# Side-chain changes in a nanobody designed against Cryptomonas ribosomal protein S8

Target, Cryptomonas ribosomal protein S8: MNNKYFLNLSNSLKASKYNKPAIIKIRYSKKSLDVLSILLKEGYIRGYFIDNCTVTKYICILVKYIDDHNLLNIKTLNLNKQRTYLSVTKLKTHFTAFDLLILSTKKGIMSHLNAINLNIGGFPIINII

Starting nanobody: EVQLVESGGGLVRAGGSLRLSCAASLRSSSIIIYAMGWFRQDPGKEREFVAAIRWKSGDTSYPDSVKGRFTISKDNARNAVYLQMNNLKPEDTAVYYCAVKAYYSSSRPFPFYWGQGTQVTVSS

This is the structural model for those sequences.
């Protein structure tokens, strides 16, 4: 598994539909923070903070609920099989500003809209519908 | 739950301009707009994306065919979007549909709510 941090993040967020936690606790990863900063900007979470109280660092994600439901409607991606590079052309034709696709690119982790503006492609991480 | 009212379509000569408007009526204060935008459709073809704007961030999206000529903007107070269409070409002739993506308290968001459409005709 080349990106187990992203799989763990995605699975934890997806599970929140059923568990309805106030806080999701995941292992620290700089790349996970970059994904979370995009989710915060887009309004899918209330925030996050780093928990350094133990030897193992964690990120605590503050889950956002509206009428007891969260907005984390994550489309299933087979990260092992669906980590196909997406060119700018494919991003433009298959995704719009109605979508949120978070990508790993040569210039960092960003939304597909930012990637299109920079004229670069990338590998999909999370797709929220 | 959400109703869209479009206006501003019509007949215009090539090189001219039109401004489309679309207002969303939200039935409940629990409905959150994620994005609004425009699609267009020729008879017998699939709807083609034209422009969209993210509600919170203001980020916009356009296909290459309209980029630089069309501008989408929003009015948060009126829950409305506007499409300024400049330098219109005959190939821009289509029915233009307003669309909204919204989130609800009790279910996954609908993919889209659609307006009735407004005709735009560009003559040579």
């Amino acid at each position: 598994m080349n990106n187990k941090y992203f799989l763990n993040l995605s699975n934890s967020l997806k599970a929140s539909k059923y568990n309805k936690p106030a806080i999701i606790k995941i292992r620290y990863s700089k790349k996970s923070l970059d994904v979370l900063s995009i989710l915060l900007k887009e309004g899918y979470i209330r925030g996050y903070f780093i928990d350094n109280c133990t030897v193992t660092k964690y990120i605590c994600i503050l889950v956002k609920y509206i009428d007891d439901h969260n907005l984390l409607n994550i489309k299933t991606l087979n990260l092992n099989k669906q980590r196909t590079y997406l060119s700018v052309t494919k991003l433009k034709t298959h995704f719009t500003a109605f979508d949120l696709l978070i990508l790993s690119t040569k210039k960092g982790i960003m939304s597909h809209l930012n990637a299109i503006n920079l004229n670069i492609g990338g590998f999909p991480i999370i797709n929220i519908i | 739950e959400v109703q869209l009212v479009e206006s501003g379509g019509g007949l215009v000569r090539a090189g001219g301009s039109l401004r489309l408007s679309c207002a969303a009526s939200l039935r409940s204060s629990s409905i959150i707009i994620y994005a609004m935008g425009w699609f267009r459709q020729d008879p017998g073809k699939e709807r083609e994306f034209v422009a969209a704007i993210r509600w919170k961030s203001g980020d916009t999206s356009y296909p290459d065919s309209v980029k630089g000529r069309f501008t989408i903007s929003k009015d948060n107070a009126r829950n409305a979007v506007y499409l300024q269409m400049n330098n219109l070409k005959p190939e821009d002739t289509a029915v233009y549909y307003c669309a909204v993506k919204a989130y609800y308290s009790s279910s996954r968001p609908f993919p889209f709510y659609w307006g009735q459409g407004t005709q735009v005709t560009v003559s040579s």

The site is formed mostly by target loops, which contribute Tyr44, much of the stretch from Ile66 to Asn73, and Ala97 to Asp99. Helices add Lys17, Lys41, Glu42, Lys92 and Leu113, among others. Residues are numbered sequentially along each chain, without an antibody numbering scheme.

All structures and binding effects described here come from computation, and none has been measured. Each mutant is built on and compared with the reference, meaning the best design up to that point.

## CDR3 beside target Leu71

For serine 57 to glycine with tyrosine 103 to histidine, predicted binding to the target is lower. Position 57, in CDR2, has no stable contact in either form. In CDR3, Tyr103 packs against target Leu71 and hydrogen-bonds to target Tyr44, whereas histidine lies against Ile66 and Leu71 without that bond. Binder Tyr34 also loses its hydrogen bond to Tyr44. A smaller, polar ring may suit these aliphatic neighbours poorly, although the glycine could contribute. Neither change is kept.

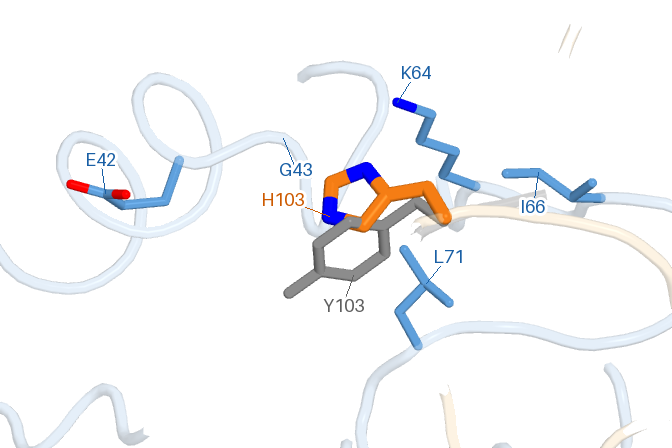
Tyrosine 103 (gray, old binder overlaid on the new pose) to histidine (orange), with target residues including Ile66 and Leu71 in blue. Here and below, any dashes link polar atoms that lie close in one sampled model; some don't hold up in repeat predictions, and the text doesn't count them.

The pairing of tyrosine 103 to phenylalanine and proline 109 to serine is predicted to be affinity-enhancing. Phe103 gives up the hydrogen bond to target Tyr44 and packs against Ile66 as well as Leu71, while Ser109 lacks the proline's contact with target Asn73. Binder Arg54 replaces Tyr34 as a hydrogen-bond partner of Tyr44. A nonpolar ring plausibly suits this greasy patch, but the two changes cannot be credited separately. Both enter the reference.

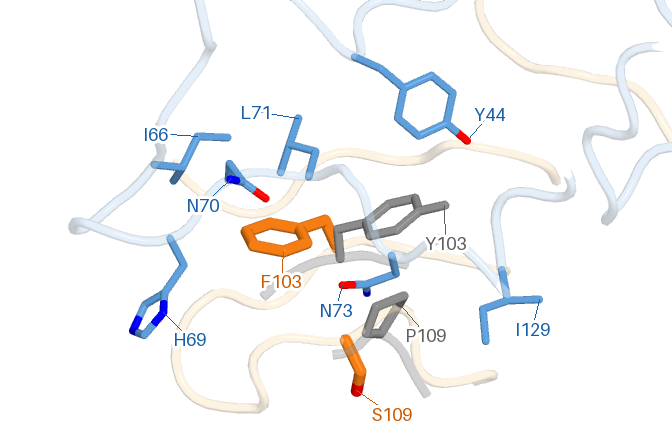
Tyrosine 103 to phenylalanine and proline 109 to serine, with target Tyr44, Ile66, Leu71 and Asn73.

## CDR2 and the surface around target Phe98

With alanine 52 to leucine and serine 57 to threonine, the binder is expected to grip the target about as well as before. Ala52 sits against target Ala97 and Phe98, whereas leucine meets Thr96 and Phe98 in a different pose. Thr57 loses the serine's faint contact with target Lys41 and Glu42. The larger side chain at 52 appears to be accommodated by repositioning the binder, and the reference stays as it is.

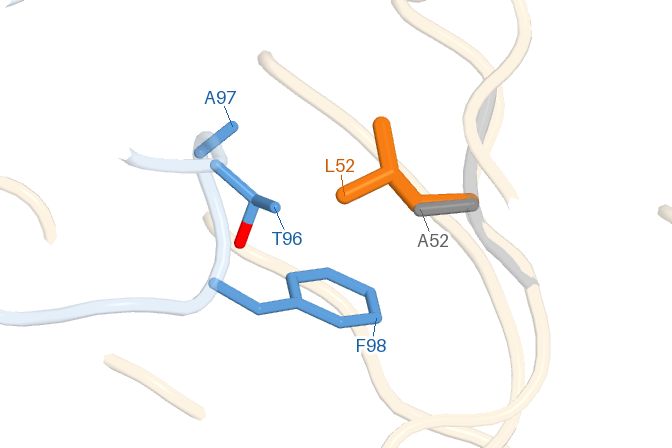
Alanine 52 to leucine, with the old binder overlaid on the new pose, beside target Thr96, Ala97 and Phe98.

For alanine 52 to asparagine alone, computed binding is lower. The pose again shifts, and Asn52 keeps the contact with target Phe98 but loses Ala97. Leucine is similar in size and is tolerated, which suggests that the cost lies in placing a polar amide against a hydrophobic surface. Ala52 is retained.

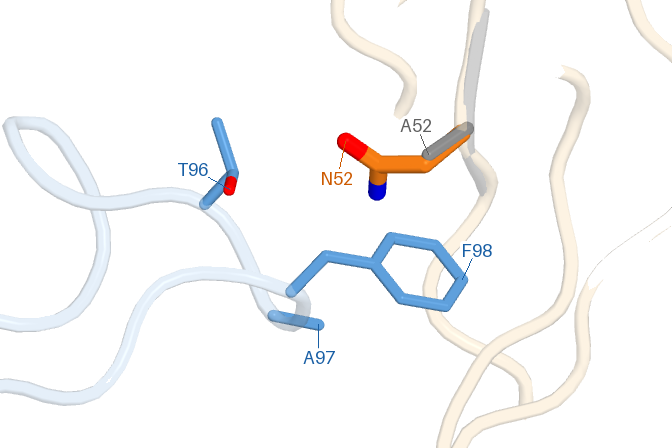
Alanine 52 to asparagine, with the old binder overlaid on the new pose, near target Thr96, Ala97 and Phe98.

Lysine 56 to valine together with phenylalanine 112 to leucine is modelled as affinity-enhancing. Val56 in CDR2 packs against target Glu42, as the lysine does, and Leu112 in CDR3 takes over the packing against target Phe98. Because the partners are unchanged, the contacts do not explain the gain or show which change supplies it. Both are carried forward.

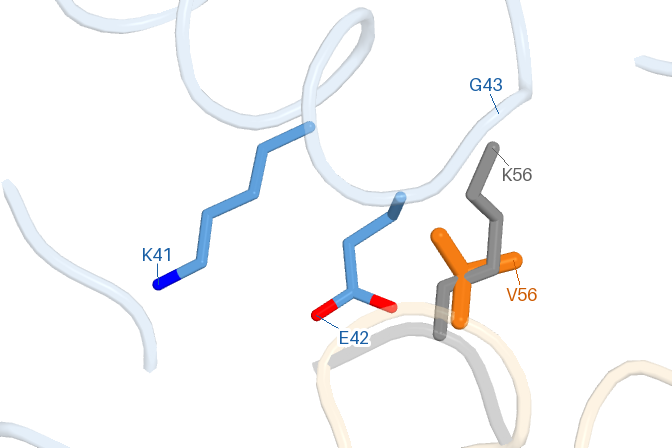
Lysine 56 to valine, beside target Lys41, Glu42 and Gly43.

With isoleucine 53 to phenylalanine, the predicted grip on the target weakens. Ile53 only grazes target Ala97, and the phenylalanine finds no lasting partner. Its neighbours rearrange: binder Phe49 moves from target Thr96 and Phe98 to Ala97, and Arg54 stops packing on Ala97. Binder Ser61 gains target Leu113 and Lys101 forms a salt bridge with target Asp99, but these do not compensate. The bulky ring may disturb the seating of CDR2, and it is not adopted.

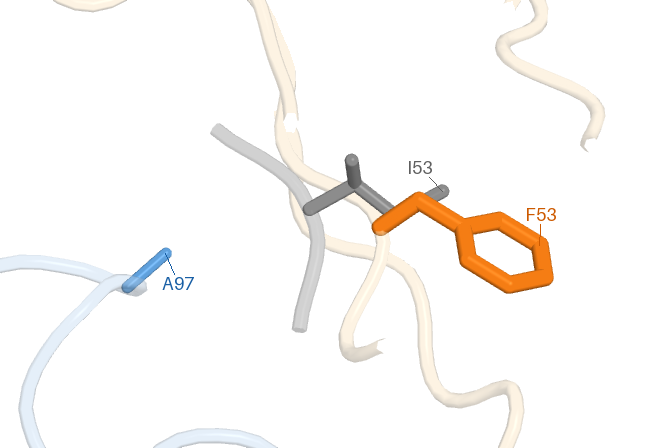
Isoleucine 53 to phenylalanine, near target Ala97.

## Target Asn73, Glu42 and their neighbours

For phenylalanine 110 to methionine, binding is predicted to be lower. Phe110 in CDR3 rests on target Leu71, Asn73 and Ile129, whereas methionine only brushes Tyr44, Asn73 and Ile129. A flexible chain probably covers this surface less well than a flat, rigid ring. Phe110 stays.

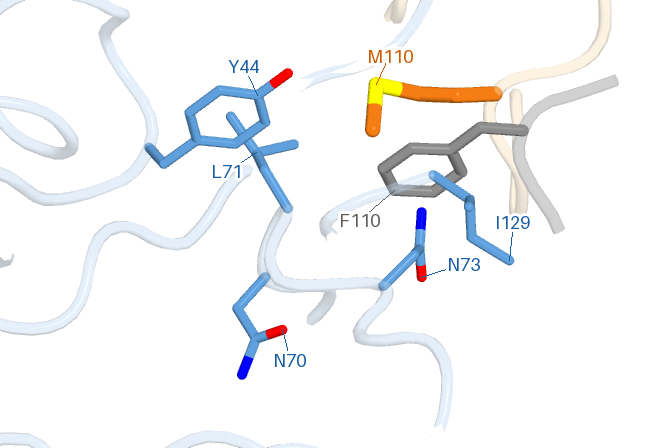
Phenylalanine 110 to methionine, among target Tyr44, Leu71, Asn73 and Ile129.

Arginine 54 to lysine combined with phenylalanine 103 to glycine is predicted to be strongly affinity-reducing. Arg54 forms a salt bridge with target Glu42, hydrogen-bonds to Tyr44 and the backbone of Ala97 and Asp99, and packs against Leu113. In the mutant's altered pose, lysine merely packs on Ala97. It keeps the charge but lacks the broad guanidinium group that can bond in several directions at once. Gly103 also gives up the ring's packing on target Ile66, His69 and Leu71, so either change could drive the loss. Both are discarded.

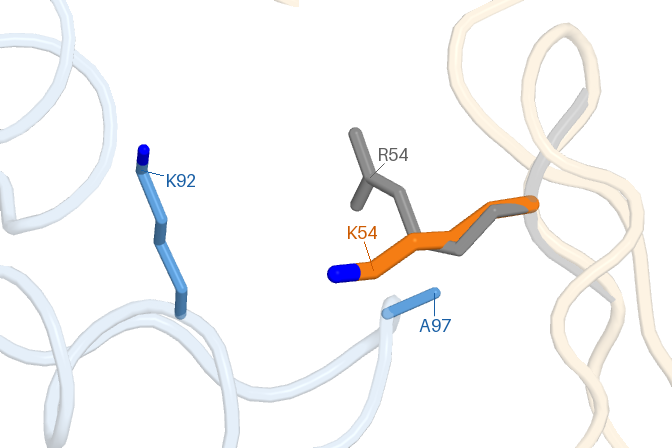
Arginine 54 to lysine, with the old binder overlaid on the new pose, and target Lys92 and Ala97.

With aspartate 59 to serine and phenylalanine 110 to tyrosine, the modelled grip is about the same. Ser59 removes a negative charge from beside target Glu42 but loosens the packing on Leu113. Tyr110 stays on target Asn73 while losing Leu71 and Ile129, and binder Val56 gains target Gly43. The result is consistent with an aromatic ring being sufficient at 110, though opposing effects may cancel. The reference is unchanged.

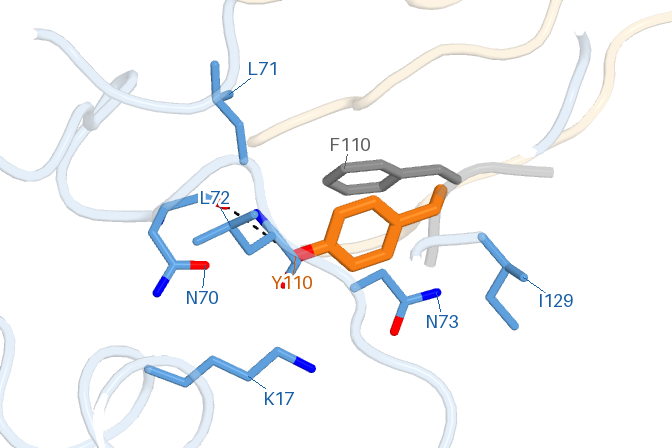
Phenylalanine 110 to tyrosine, with target Leu71, Asn73 and Ile129.

## The region around target Tyr44 and Asp99

For tyrosine 34 to leucine, predicted binding is higher. In the reference, this CDR1 tyrosine packs on target Tyr44 and Leu71, whereas leucine scarcely reaches Leu71. Elsewhere, binder Arg54 gains a hydrogen bond to the backbone of target Phe98, Lys101 pairs with target Asp99, and Ser105 packs on target Ile66. Binder Phe49 and Ala52 lose some packing along target Thr96 to Phe98. The benefit therefore seems indirect, with the smaller side chain perhaps letting the surrounding loops settle more favorably. Leu34 joins the reference.

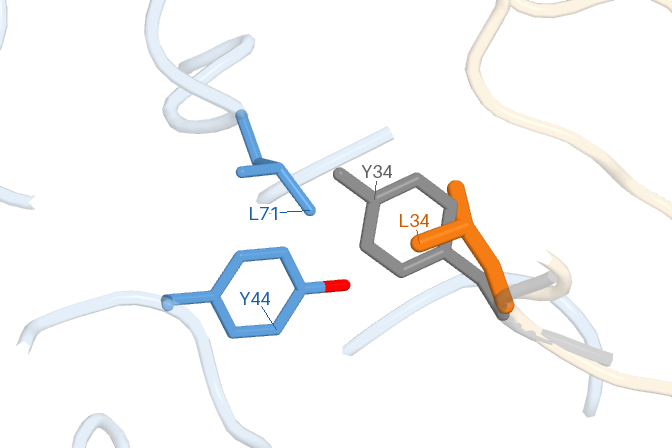
Tyrosine 34 to leucine, beside target Tyr44 and Leu71.

Arginine 54 to asparagine with arginine 108 to glycine is computed to be strongly affinity-reducing. The short, neutral Asn54 hydrogen-bonds to the backbone of target Ala97 but loses the links to Glu42, Tyr44, Phe98 and Leu113. Arg108 in CDR3 packs on target Lys17 and His69 and hydrogen-bonds to Asn70 and the Leu72 backbone, all of which glycine reduces to glancing contact with Lys17 and His69. Removing the like charge near Lys17 apparently cannot offset the loss of both polar networks. Both arginines are retained.

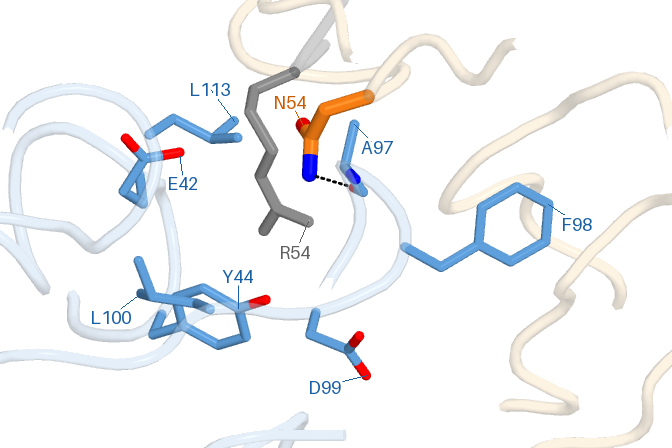
Arginine 54 to asparagine, with target Glu42, Tyr44, Ala97, Phe98 and Leu113.

With lysine 101 to leucine and phenylalanine 103 to valine, the binder is predicted to hold the target less well. Leu101 still packs on target Phe98 but cannot form the salt bridge with Asp99. Val103 contacts target Ile66 and Leu71, losing the ring's reach to His69 and Asn70. Binder Arg54 also loses its bond to the Phe98 backbone, and Arg108 its packing on target Lys17 and His69. Hydrophobicity alone seems insufficient across this pair of positions, and neither change is kept.

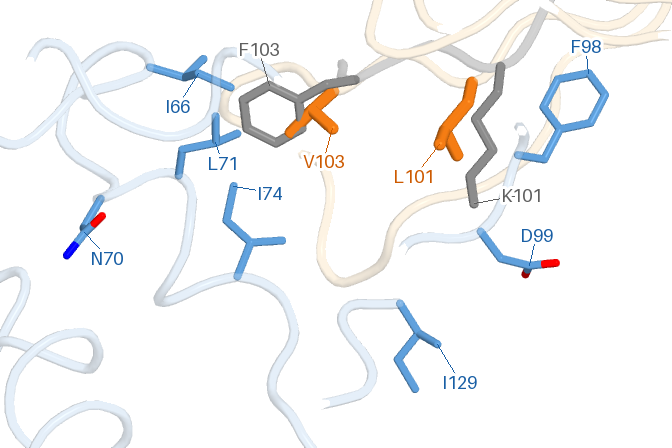
Lysine 101 to leucine and phenylalanine 103 to valine, with target Ile66, Leu71, Phe98 and Asp99.

## Contacts near target Lys41, Glu42 and Asp67

For valine 56 to threonine, predicted binding is steady. The two side chains have nearly the same branched shape, and both pack on target Glu42 and Gly43. The hydroxyl brings no evident benefit or penalty, so Val56 remains.

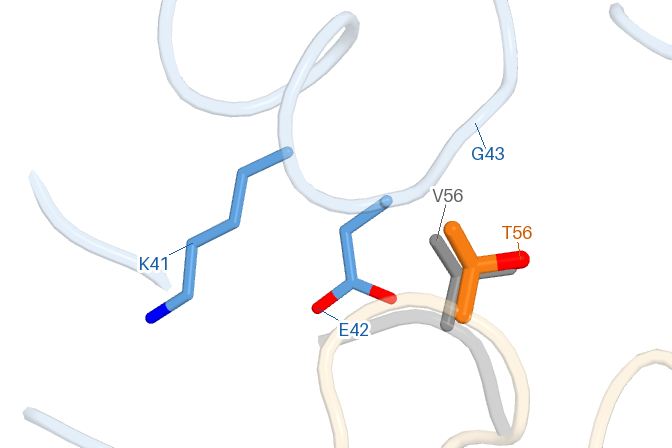
Valine 56 to threonine, beside target Lys41, Glu42 and Gly43.

Aspartate 59 to asparagine is predicted to be affinity-neutral. In this reference, Asp59 forms a salt bridge with target Lys41 while lying close to the like charge of Glu42. Asparagine gives up both the attraction and the repulsion and hydrogen-bonds to target Asn114 instead. These effects plausibly balance, and Asp59 stays.

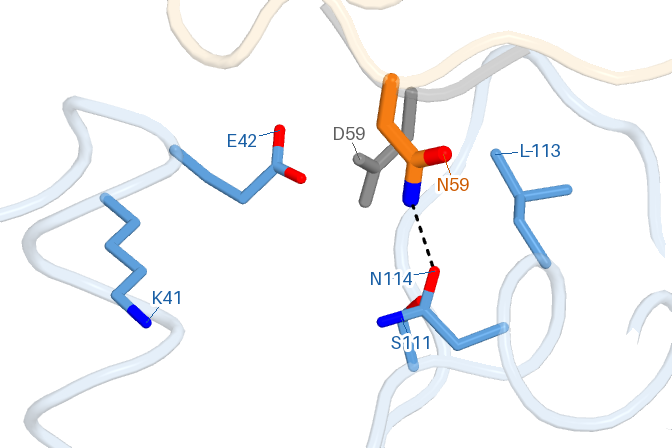
Aspartate 59 to asparagine, with target Lys41, Glu42 and Asn114.

With arginine 54 to asparagine and valine 56 to lysine, the expected grip is far worse. The mutant has no reliable pose, so no new contacts can be assigned. Lys56 is compatible with the starting complex, which points to the loss of Arg54 and its bonds to target Glu42, Tyr44 and Phe98 as the likelier cause. The pair is dropped.

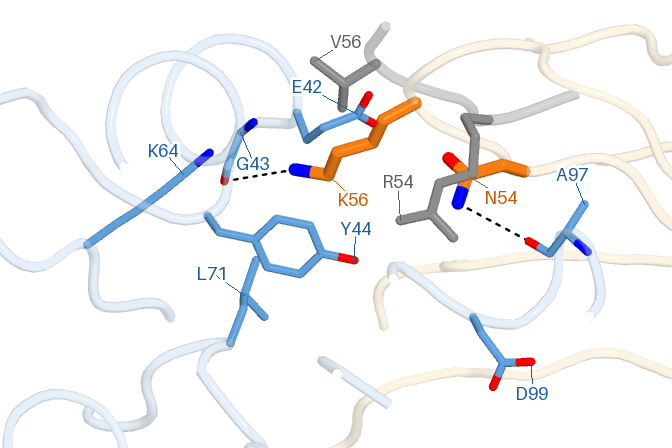
Arginine 54 to asparagine and valine 56 to lysine, with target Glu42, Gly43 and Tyr44.

For arginine 54 to valine with phenylalanine 103 to tyrosine, computed binding is much lower. Here too, the binder cannot be placed with confidence. Valine can supply none of the arginine's polar bonds, while Tyr103 restores a residue that packs on target Leu71 in the starting design. Position 54 is again the more probable source of the loss, and the reference stands.

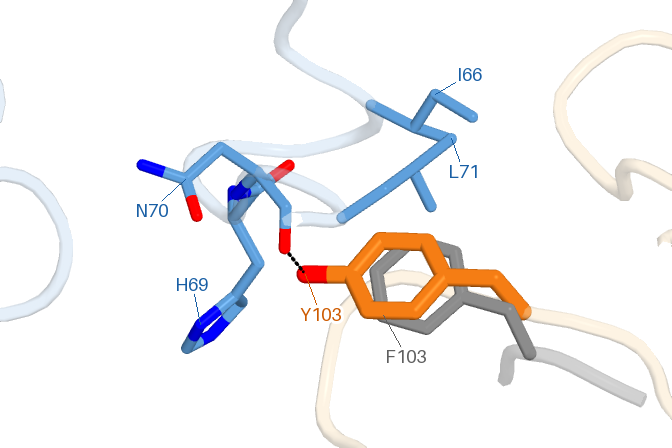
Phenylalanine 103 to tyrosine, with target Ile66, His69, Asn70 and Leu71.

Threonine 60 to valine together with serine 105 to threonine is modelled as affinity-reducing. Position 60 in CDR2 is only marginally in touch with target Asn117 in either form. Thr105 in CDR3 preserves the packing on target Ile66 and Asp67 and the hydrogen bond to Asp67, but loses a backbone hydrogen bond to His69. Binder Ser30 also loses its bond to Asp67, and Arg108 moves off target Lys17. The added methyl group may displace CDR3, although an effect of Val60 cannot be excluded. Neither change is kept.

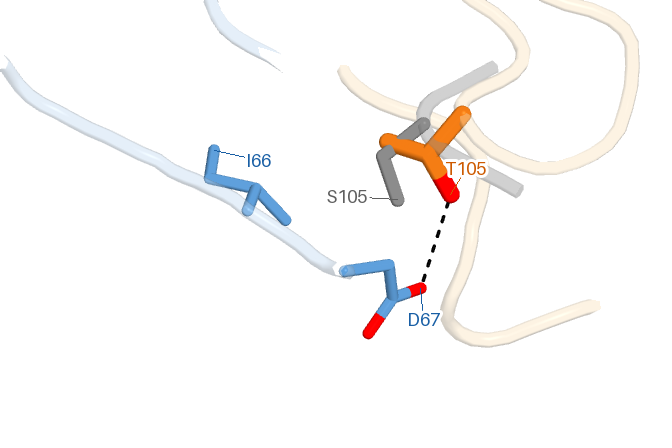
Serine 105 to threonine, beside target Ile66 and Asp67.

## The resulting interface

The best design overall carries tyrosine 34 to leucine, lysine 56 to valine, tyrosine 103 to phenylalanine, proline 109 to serine and phenylalanine 112 to leucine. Its modelled interface is confident, and it is predicted to bind far better than the starting nanobody.

Its sequence is: EVQLVESGGGLVRAGGSLRLSCAASLRSSSIIILAMGWFRQDPGKEREFVAAIRWVSGDTSYPDSVKGRFTISKDNARNAVYLQMNNLKPEDTAVYYCAVKAFYSSSRSFPLYWGQGTQVTVSS

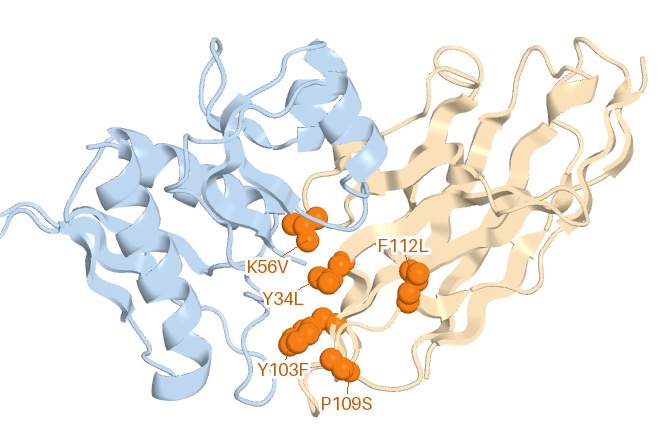
The whole final complex, with the target in pale blue, the binder in pale orange and the side chains that differ from the start as orange spheres.

The predictions favor a binder that combines long, basic side chains with nonpolar packing. Binder Arg54 ties together target Glu42, Tyr44 and the Phe98 backbone, and every mutant lacking it fares far worse, although each also carries a second change. Binder Lys101 pairs with target Asp99, Arg108 bonds to the loop at target Asn70, and Ser105 fits against target Asp67 and His69.

For packing, the predictions favor phenylalanine at binder position 103 and an aromatic ring at 110, beside target Leu71 and Asn73. Target Phe98 is enclosed by binder Ala35, Phe39, Ala52, Ala99 and Leu112, with a nonpolar residue preferred at 52. Leucine is favored over tyrosine at 34, while 56 accepts valine or threonine and 59 accepts aspartate or asparagine.

The predictions argue against replacing Arg54, even with lysine, and against asparagine at 52, phenylalanine at 53 or methionine at 110. On the weaker evidence of paired changes, they also disfavor smaller side chains at 103, threonine at 105, and removal of the basic residues at 101 and 108.